User: The target is a VRR-NUC domain-containing protein.

Target sequence: MTPLAPRCTHKKSNTAGQGSESQEQQALFAWWALAGPKLCPDRPAPVMYAIPNGGRRDAITGARLKAEGVLAGVPDIFLAVPAHGYAGLYIELKRRNGGRVSPAQKLVMQRLRSHGYACTVCHGCEAAINAIQSYLLWGEVFDGD

Starting minibinder: SERLERLLRMVDAGNYDAAQAELIQAGDREAAAAGSREERRRIIREAPEELAELFRRYAESQQ

This is the structural model for those sequences.
Amino acid sequence: MTPLAPRCTHKKSNTAGQGSESQEQQALFAWWALAGPKLCPDRPAPVMYAIPNGGRRDAITGARLKAEGVLAGVPDIFLAVPAHGYAGLYIELKRRNGGRVSPAQKLVMQRLRSHGYACTVCHGCEAAINAIQSYLLWGEVFDGD
Amino acid sequence: SERLERLLRMVDAGNYDAAQAELIQAGDREAAAAGSREERRRIIREAPEELAELFRRYAESQQ
Repeated sequence: MTPLAPRCTHKKSNTAGQGSESQEQQALFAWWALAGPKLCPDRPAPVMYAIPNGGRRDAITGARLKAEGVLAGVPDIFLAVPAHGYAGLYIELKRRNGGRVSPAQKLVMQRLRSHGYACTVCHGCEAAINAIQSYLLWGEVFDGD
Repeated sequence: SERLERLLRMVDAGNYDAAQAELIQAGDREAAAAGSREERRRIIREAPEELAELFRRYAESQQ
């Protein structure tokens, strides 16, 4: 597959002006695939991955997902690269125009921070890109709220 | 800014890795020289935006 330009850098379409969370997350991971190794030259094969939190439509029971270890409020994305004294960076990705951090999300993020993880809330792919760069390069974590 | 424009020309000339390294080093120097915690945080907040712009230009050249 030929490498593709990250979608969060492509031209705006006026008629498509509402980006979904899924589109923002897809653009972020397209960016990471190309940019991540360049940001981590001394840490080969850096890992970032999505944490699915349920919501599948084909067959769902809340009890089954919970029994399988799904925890309500866990951020959408984990950057599994320790940096600057943090054990990794959790990212809650929201749409550019909306999305609130729920009480469950706040509680989980507080607990993660108490265990040495960085956590950030990002509205849109560009904010998440900036957050990942700031974390990896300088260990600075900005609360997006 | 003059710096960002120069670095974008480096990217256009095929020297993305050098442009990225220069911007990171400039951010490191400016953050280290900052006279206050707020100044350091401002510098660190702004540098990622410039890096993202460099990468955007690079990614366009890869199509």

All structures and binding effects discussed here are computed, and none has been measured.

What does F55Y do in the binder's third helix?

Model: It is expected to reduce affinity. F55 rests against the target's W31, L34 and A35, whereas the tyrosine variant cannot be placed reliably on the target. That greasy patch probably offers the added hydroxyl too little room or no hydrogen-bond partner.

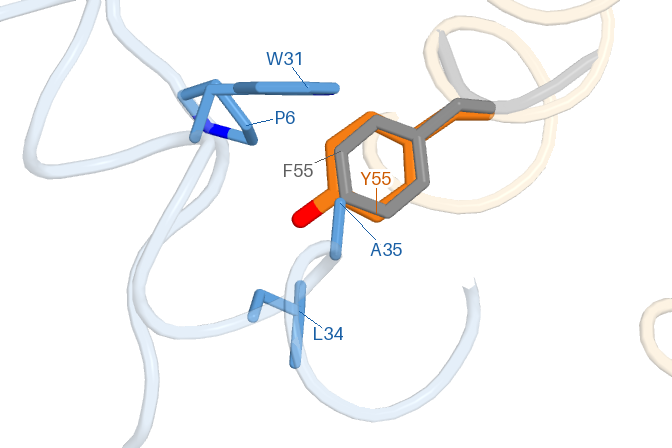
F55Y laid onto the earlier pose near target P6, W31, L34 and A35, with the old side chain gray, the new one orange and target residues blue. Throughout, dashed lines are the polar contacts of just the one model drawn; the text goes by what most predictions agree on, which may be fewer bonds.

User: And D28S, in the second helix?

Model: This variant scores below the starting design. D28 hydrogen-bonds to the target's W138, and with serine the binding arrangement becomes uncertain. Being shorter and uncharged, serine may be unable to replace the carboxylate as a partner for tryptophan.

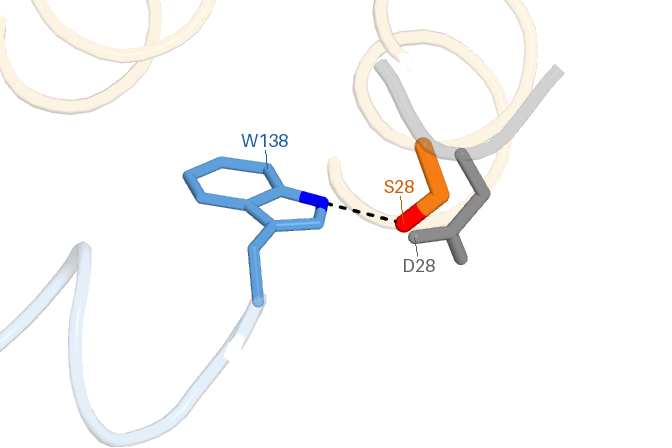
D28S beside target W138.

User: What about R56Q, in the third helix?

Model: Predicted binding is essentially unchanged. R56 only grazes the target's T9, while glutamine leans against the target's R7. The trade appears even, and the starting design remains the current lead.

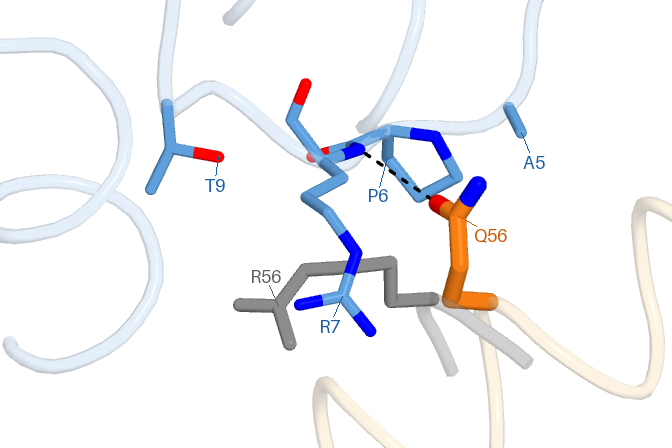
R56Q near target A5, P6, R7 and T9.

User: How does A52T fare, a turn earlier on that helix?

Model: It is predicted to bind better and becomes the current lead. A52 merely brushes the target's I129, N130 and Q133, but threonine hydrogen-bonds to Q133, plausibly the source of the gain. Nearby, binder P48 moves its packing from target S134 to Q133, and binder L51 lets go of Q133.

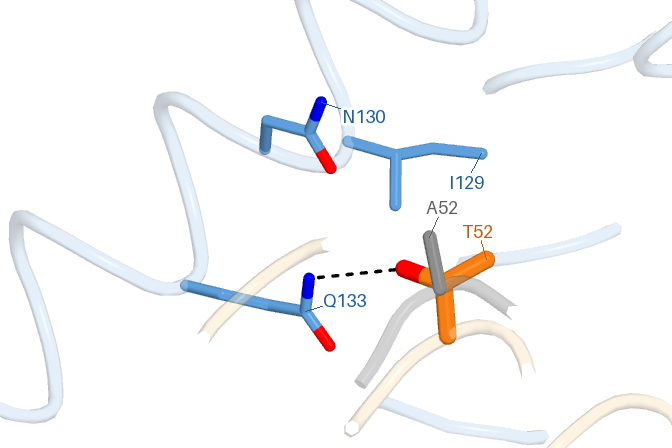
A52T with target I129, N130 and Q133.

User: What happens with R40N, early in the third helix?

Model: The predicted effect is strongly negative. R40 forms a salt bridge with the target's E140 and a hydrogen bond to the backbone of its W138. The asparagine variant yields no trustworthy complex, presumably because it lacks arginine's reach and charge.

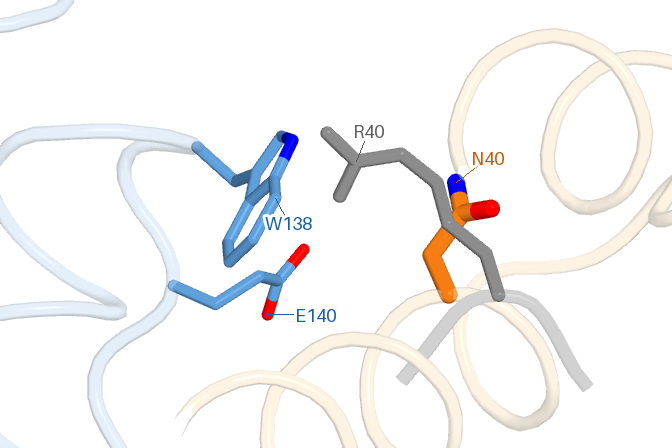
R40N laid onto the earlier pose beside target W138 and E140.

User: And E60S, near the binder's C-terminus?

Model: It scores about level with the current lead and is not kept. E60 has no lasting hold on the target, and serine only skims the target's A5, so little seems to be at stake.

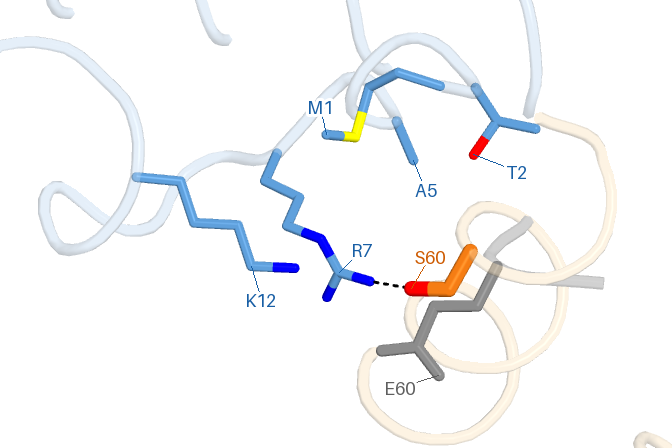
E60S near target M1, T2, A5, R7 and K12.

User: What does R40L do?

Model: It is expected to reduce affinity sharply. Leucine can neither pair with the target's E140 nor donate a side-chain hydrogen bond to the W138 backbone, and the placement is again unreliable. With polar and hydrophobic substitutes both faring badly, the long, charged arginine looks important.

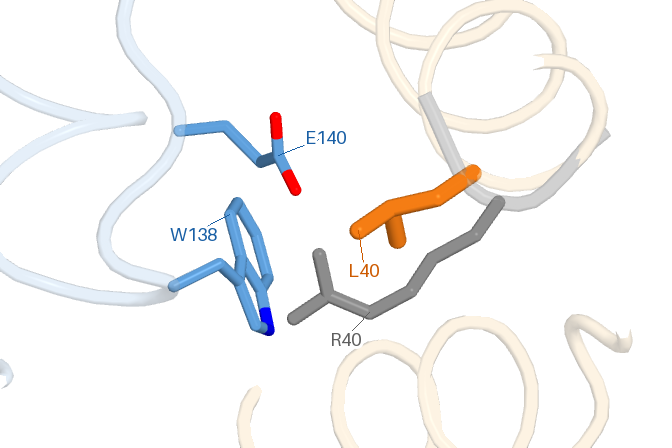
R40L laid onto the earlier pose beside target W138 and E140.

User: How about I24G+D28E, both in the second helix?

Model: The pair is predicted to bind much worse. In the current lead, I24 lies against the target's L137 and D28 hydrogen-bonds to its W138, but the variant has no dependable binding mode. Glycine removes a hydrophobic side chain and tends to loosen helices, while glutamate pushes the carboxylate farther out. Either change could be responsible.

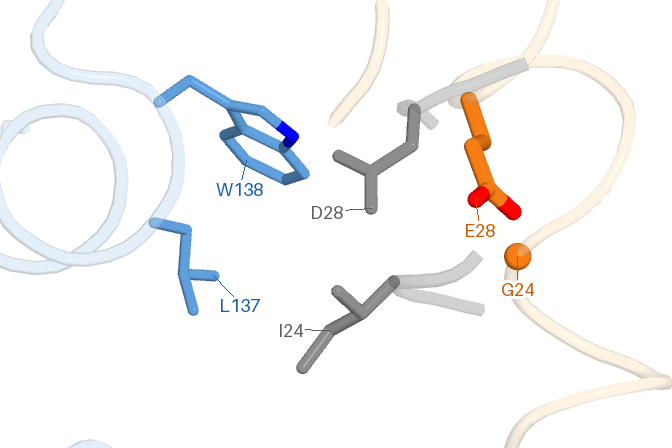
I24G+D28E laid onto the earlier pose near target L137 and W138.

User: And Q20S, earlier in that helix?

Model: Its predicted effect is negative. Q20 lightly touches the target's K38 and L39, and serine falls out of contact, though binder P48 regains target S134. The longer side chain may help cover the interface's edge, but so faint a contact is thin evidence.

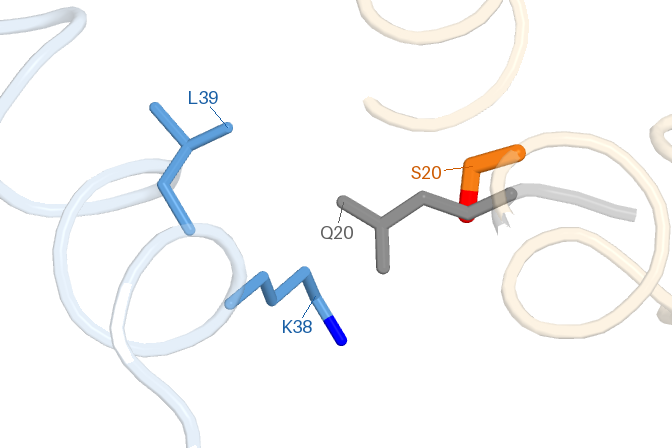
Q20S near target K38 and L39.

User: What comes of E49R, in the middle of the third helix?

Model: It is expected to enhance affinity greatly, and it joins A52T in the current lead. Both glutamate and arginine make only a glancing contact with the target's N130, so the contacts do not explain the gain. Reversing the charge might improve longer-range electrostatics, but that is conjecture.

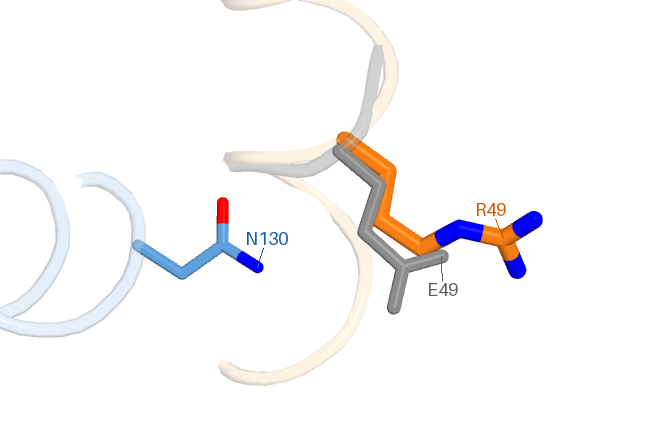
E49R beside target N130.

User: What about Y58S, late in the same helix?

Model: This scores far below the current lead. Y58 lies against the target's K38, and with serine the complex is no longer predicted with confidence. An aromatic ring suits lysine's long carbon chain and may also support the binder's own fold, roles that serine is probably too small to fill.

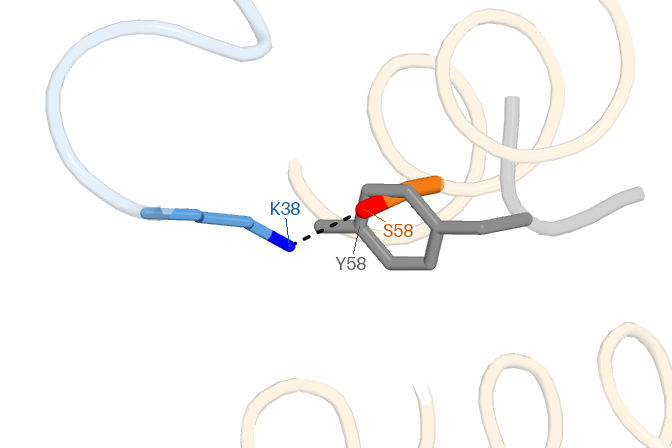
Y58S beside target K38.

User: And A47P, within the third helix?

Model: The variant is predicted to bind far worse. A47 nestles against the target's W138, but proline loses that contact and the binder shifts. Binder I44 gives up its backbone hydrogen bond to target S134 and its contact with F142, and binder P48 no longer rests on target Q133. A proline directly before P48 likely distorts the helix.

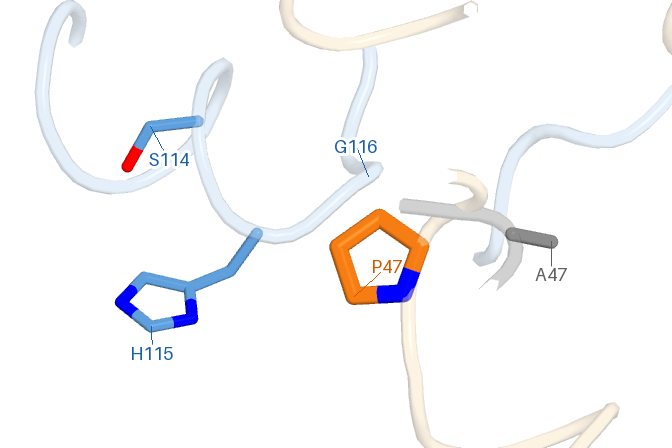
A47P with the old binder laid onto the new pose, near target S114, H115 and G116.

User: What does E39D do, near the start of that helix?

Model: It is expected to reduce affinity. Neither residue keeps in touch with the target, though elsewhere binder L51 loses contact with target W138. The cause is unclear; aspartate's weaker helix preference might unsettle the stretch carrying binder R40 and R41.

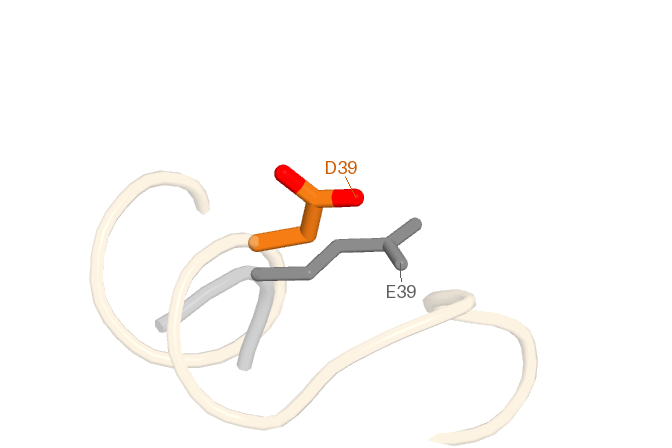
E39D, with no target residue close enough to be drawn.

User: How does A31I do, in the binder's second helix?

Model: The predicted effect is positive, and the current lead now carries A31I, E49R and A52T. Alanine makes no consistent contact, whereas isoleucine reaches the target's W138, probably burying more of its ring. Binder T52 also gains contact with target I129 and a hydrogen bond to N130, suggesting a closer fit overall.

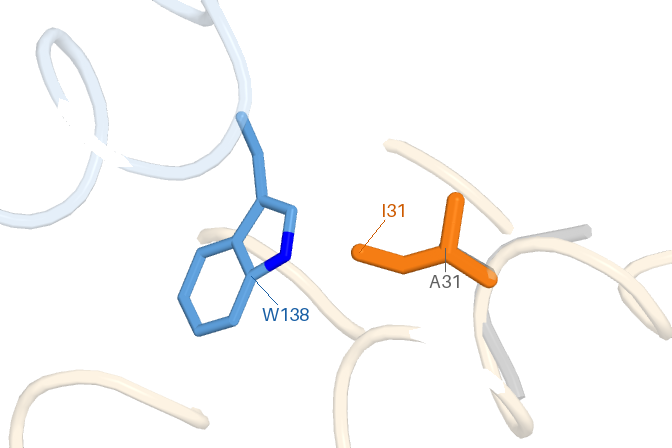
A31I beside target W138.

User: And Y16A, early in that helix?

Model: It scores well below the current lead, a large drop. Y16 presses against the target's K38, and alanine no longer engages the target. As with binder Y58, the result suggests that a large ring beside this lysine is valuable.

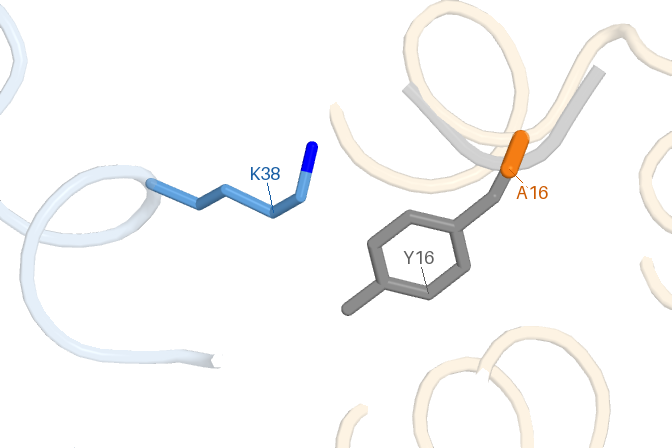
Y16A beside target K38.

User: What about I44Y, in the third helix?

Model: It is predicted to bind worse. I44 fits among the target's S134, W138, E140 and F142, with a backbone hydrogen bond to S134. Tyrosine retains only W138 and E140. Binder R40 and R41 also lose their salt bridges to target E140, and R40 its hydrogen bond to the W138 backbone. The ring seems too bulky, displacing its neighbours.

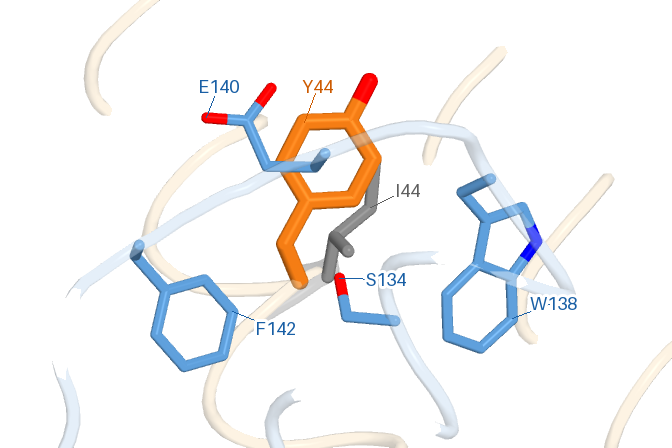
I44Y among target S134, W138, E140 and F142.

User: What happens with I24L+G27A, in the second helix?

Model: Together they score below the current lead. L24 keeps isoleucine's contact with the target's L137 and adds W138, while A27 settles against W138, which glycine only skirted. Binder Q20 gains a hydrogen bond to the target's K38 backbone and binder R37 a salt bridge to E140, but binder L51 loses target W138. Crowding around the tryptophan is possible, though the contacts give no clear explanation and neither change can be singled out.

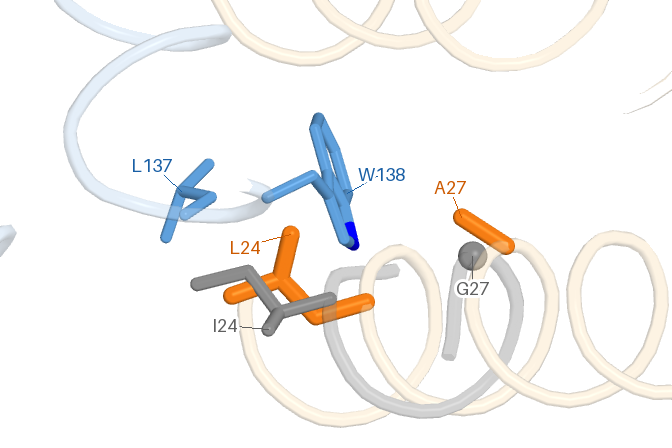
I24L+G27A near target L137 and W138.

User: And P48A+Q62L, in the middle and at the end of the third helix?

Model: The pair is expected to enhance affinity and is carried into the current lead. A48 keeps proline's contact with the target's N130 and its backbone hydrogen bond to Q133, but no longer rests against Q133, S134 or W138. L62 meets the target's T2, where glutamine had no stable partner. Binder F55 gains target P6, while binder I44 loses its backbone hydrogen bond to target S134. Alanine may regularize the helix and leucine may extend the interface, but their contributions cannot be separated.

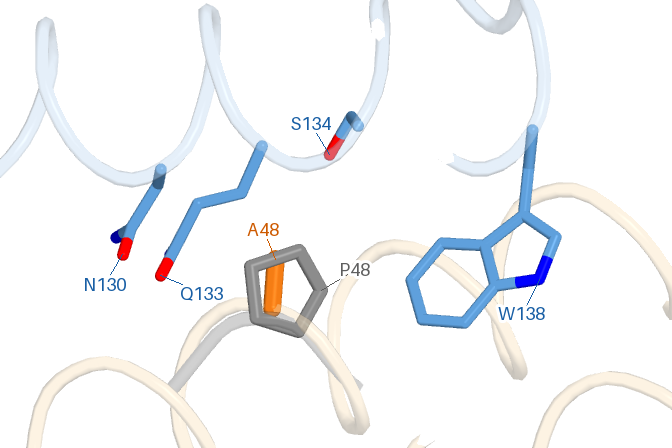
P48A near target N130, Q133, S134 and W138.

User: Which design comes out best overall?

Model: The one with A31I+P48A+E49R+A52T+Q62L, which is predicted to bind far better than the start and has a confidently modelled interface.

Final sequence: SERLERLLRMVDAGNYDAAQAELIQAGDREIAAAGSREERRRIIREAARELTELFRRYAESLQ

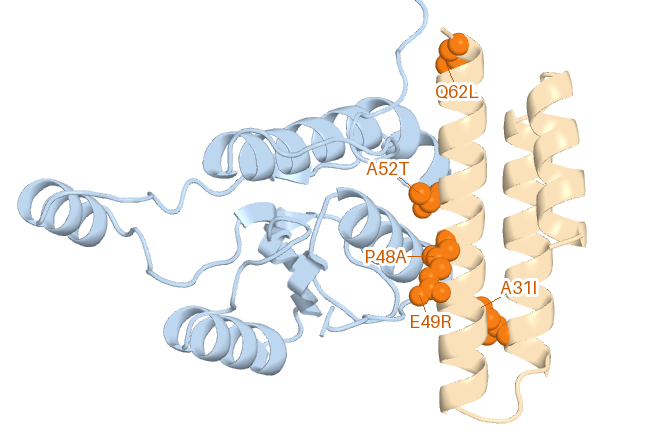
The final complex, with the target pale blue, the binder pale orange and side chains that differ from the start as orange spheres.

User: What does this target want from a binder?

Model: The predictions favor a fitted hydrophobic surround for the target's W138, supplied by binder I31, I44, A47 and L51, with binder D28 as its hydrogen-bond partner and binder I24 against the adjacent L137. The target's E140 calls for long, positive side chains, as in binder R41 and especially R40.

Around the target's K38, they favor keeping binder Y16 and Y58, with D17 providing a salt bridge, although Y58 is not among the final model's firm contacts. The target's W31, L34 and A35 suit phenylalanine at binder position 55, and its N130 and Q133 suit a small hydroxyl-bearing residue, binder T52. Arginine is strongly preferred over glutamate at binder position 49 for reasons that remain unclear, and binder A48 and L62 are supported only as a pair.

On the binder, the predictions argue against replacing R40, shrinking Y16, Q20, D28 or Y58, putting tyrosine at 44 or 55, and introducing proline at 47 or aspartate at 39. The pairs I24G+D28E and I24L+G27A are also disfavored, the latter showing that extra contacts alone do not ensure better predicted binding.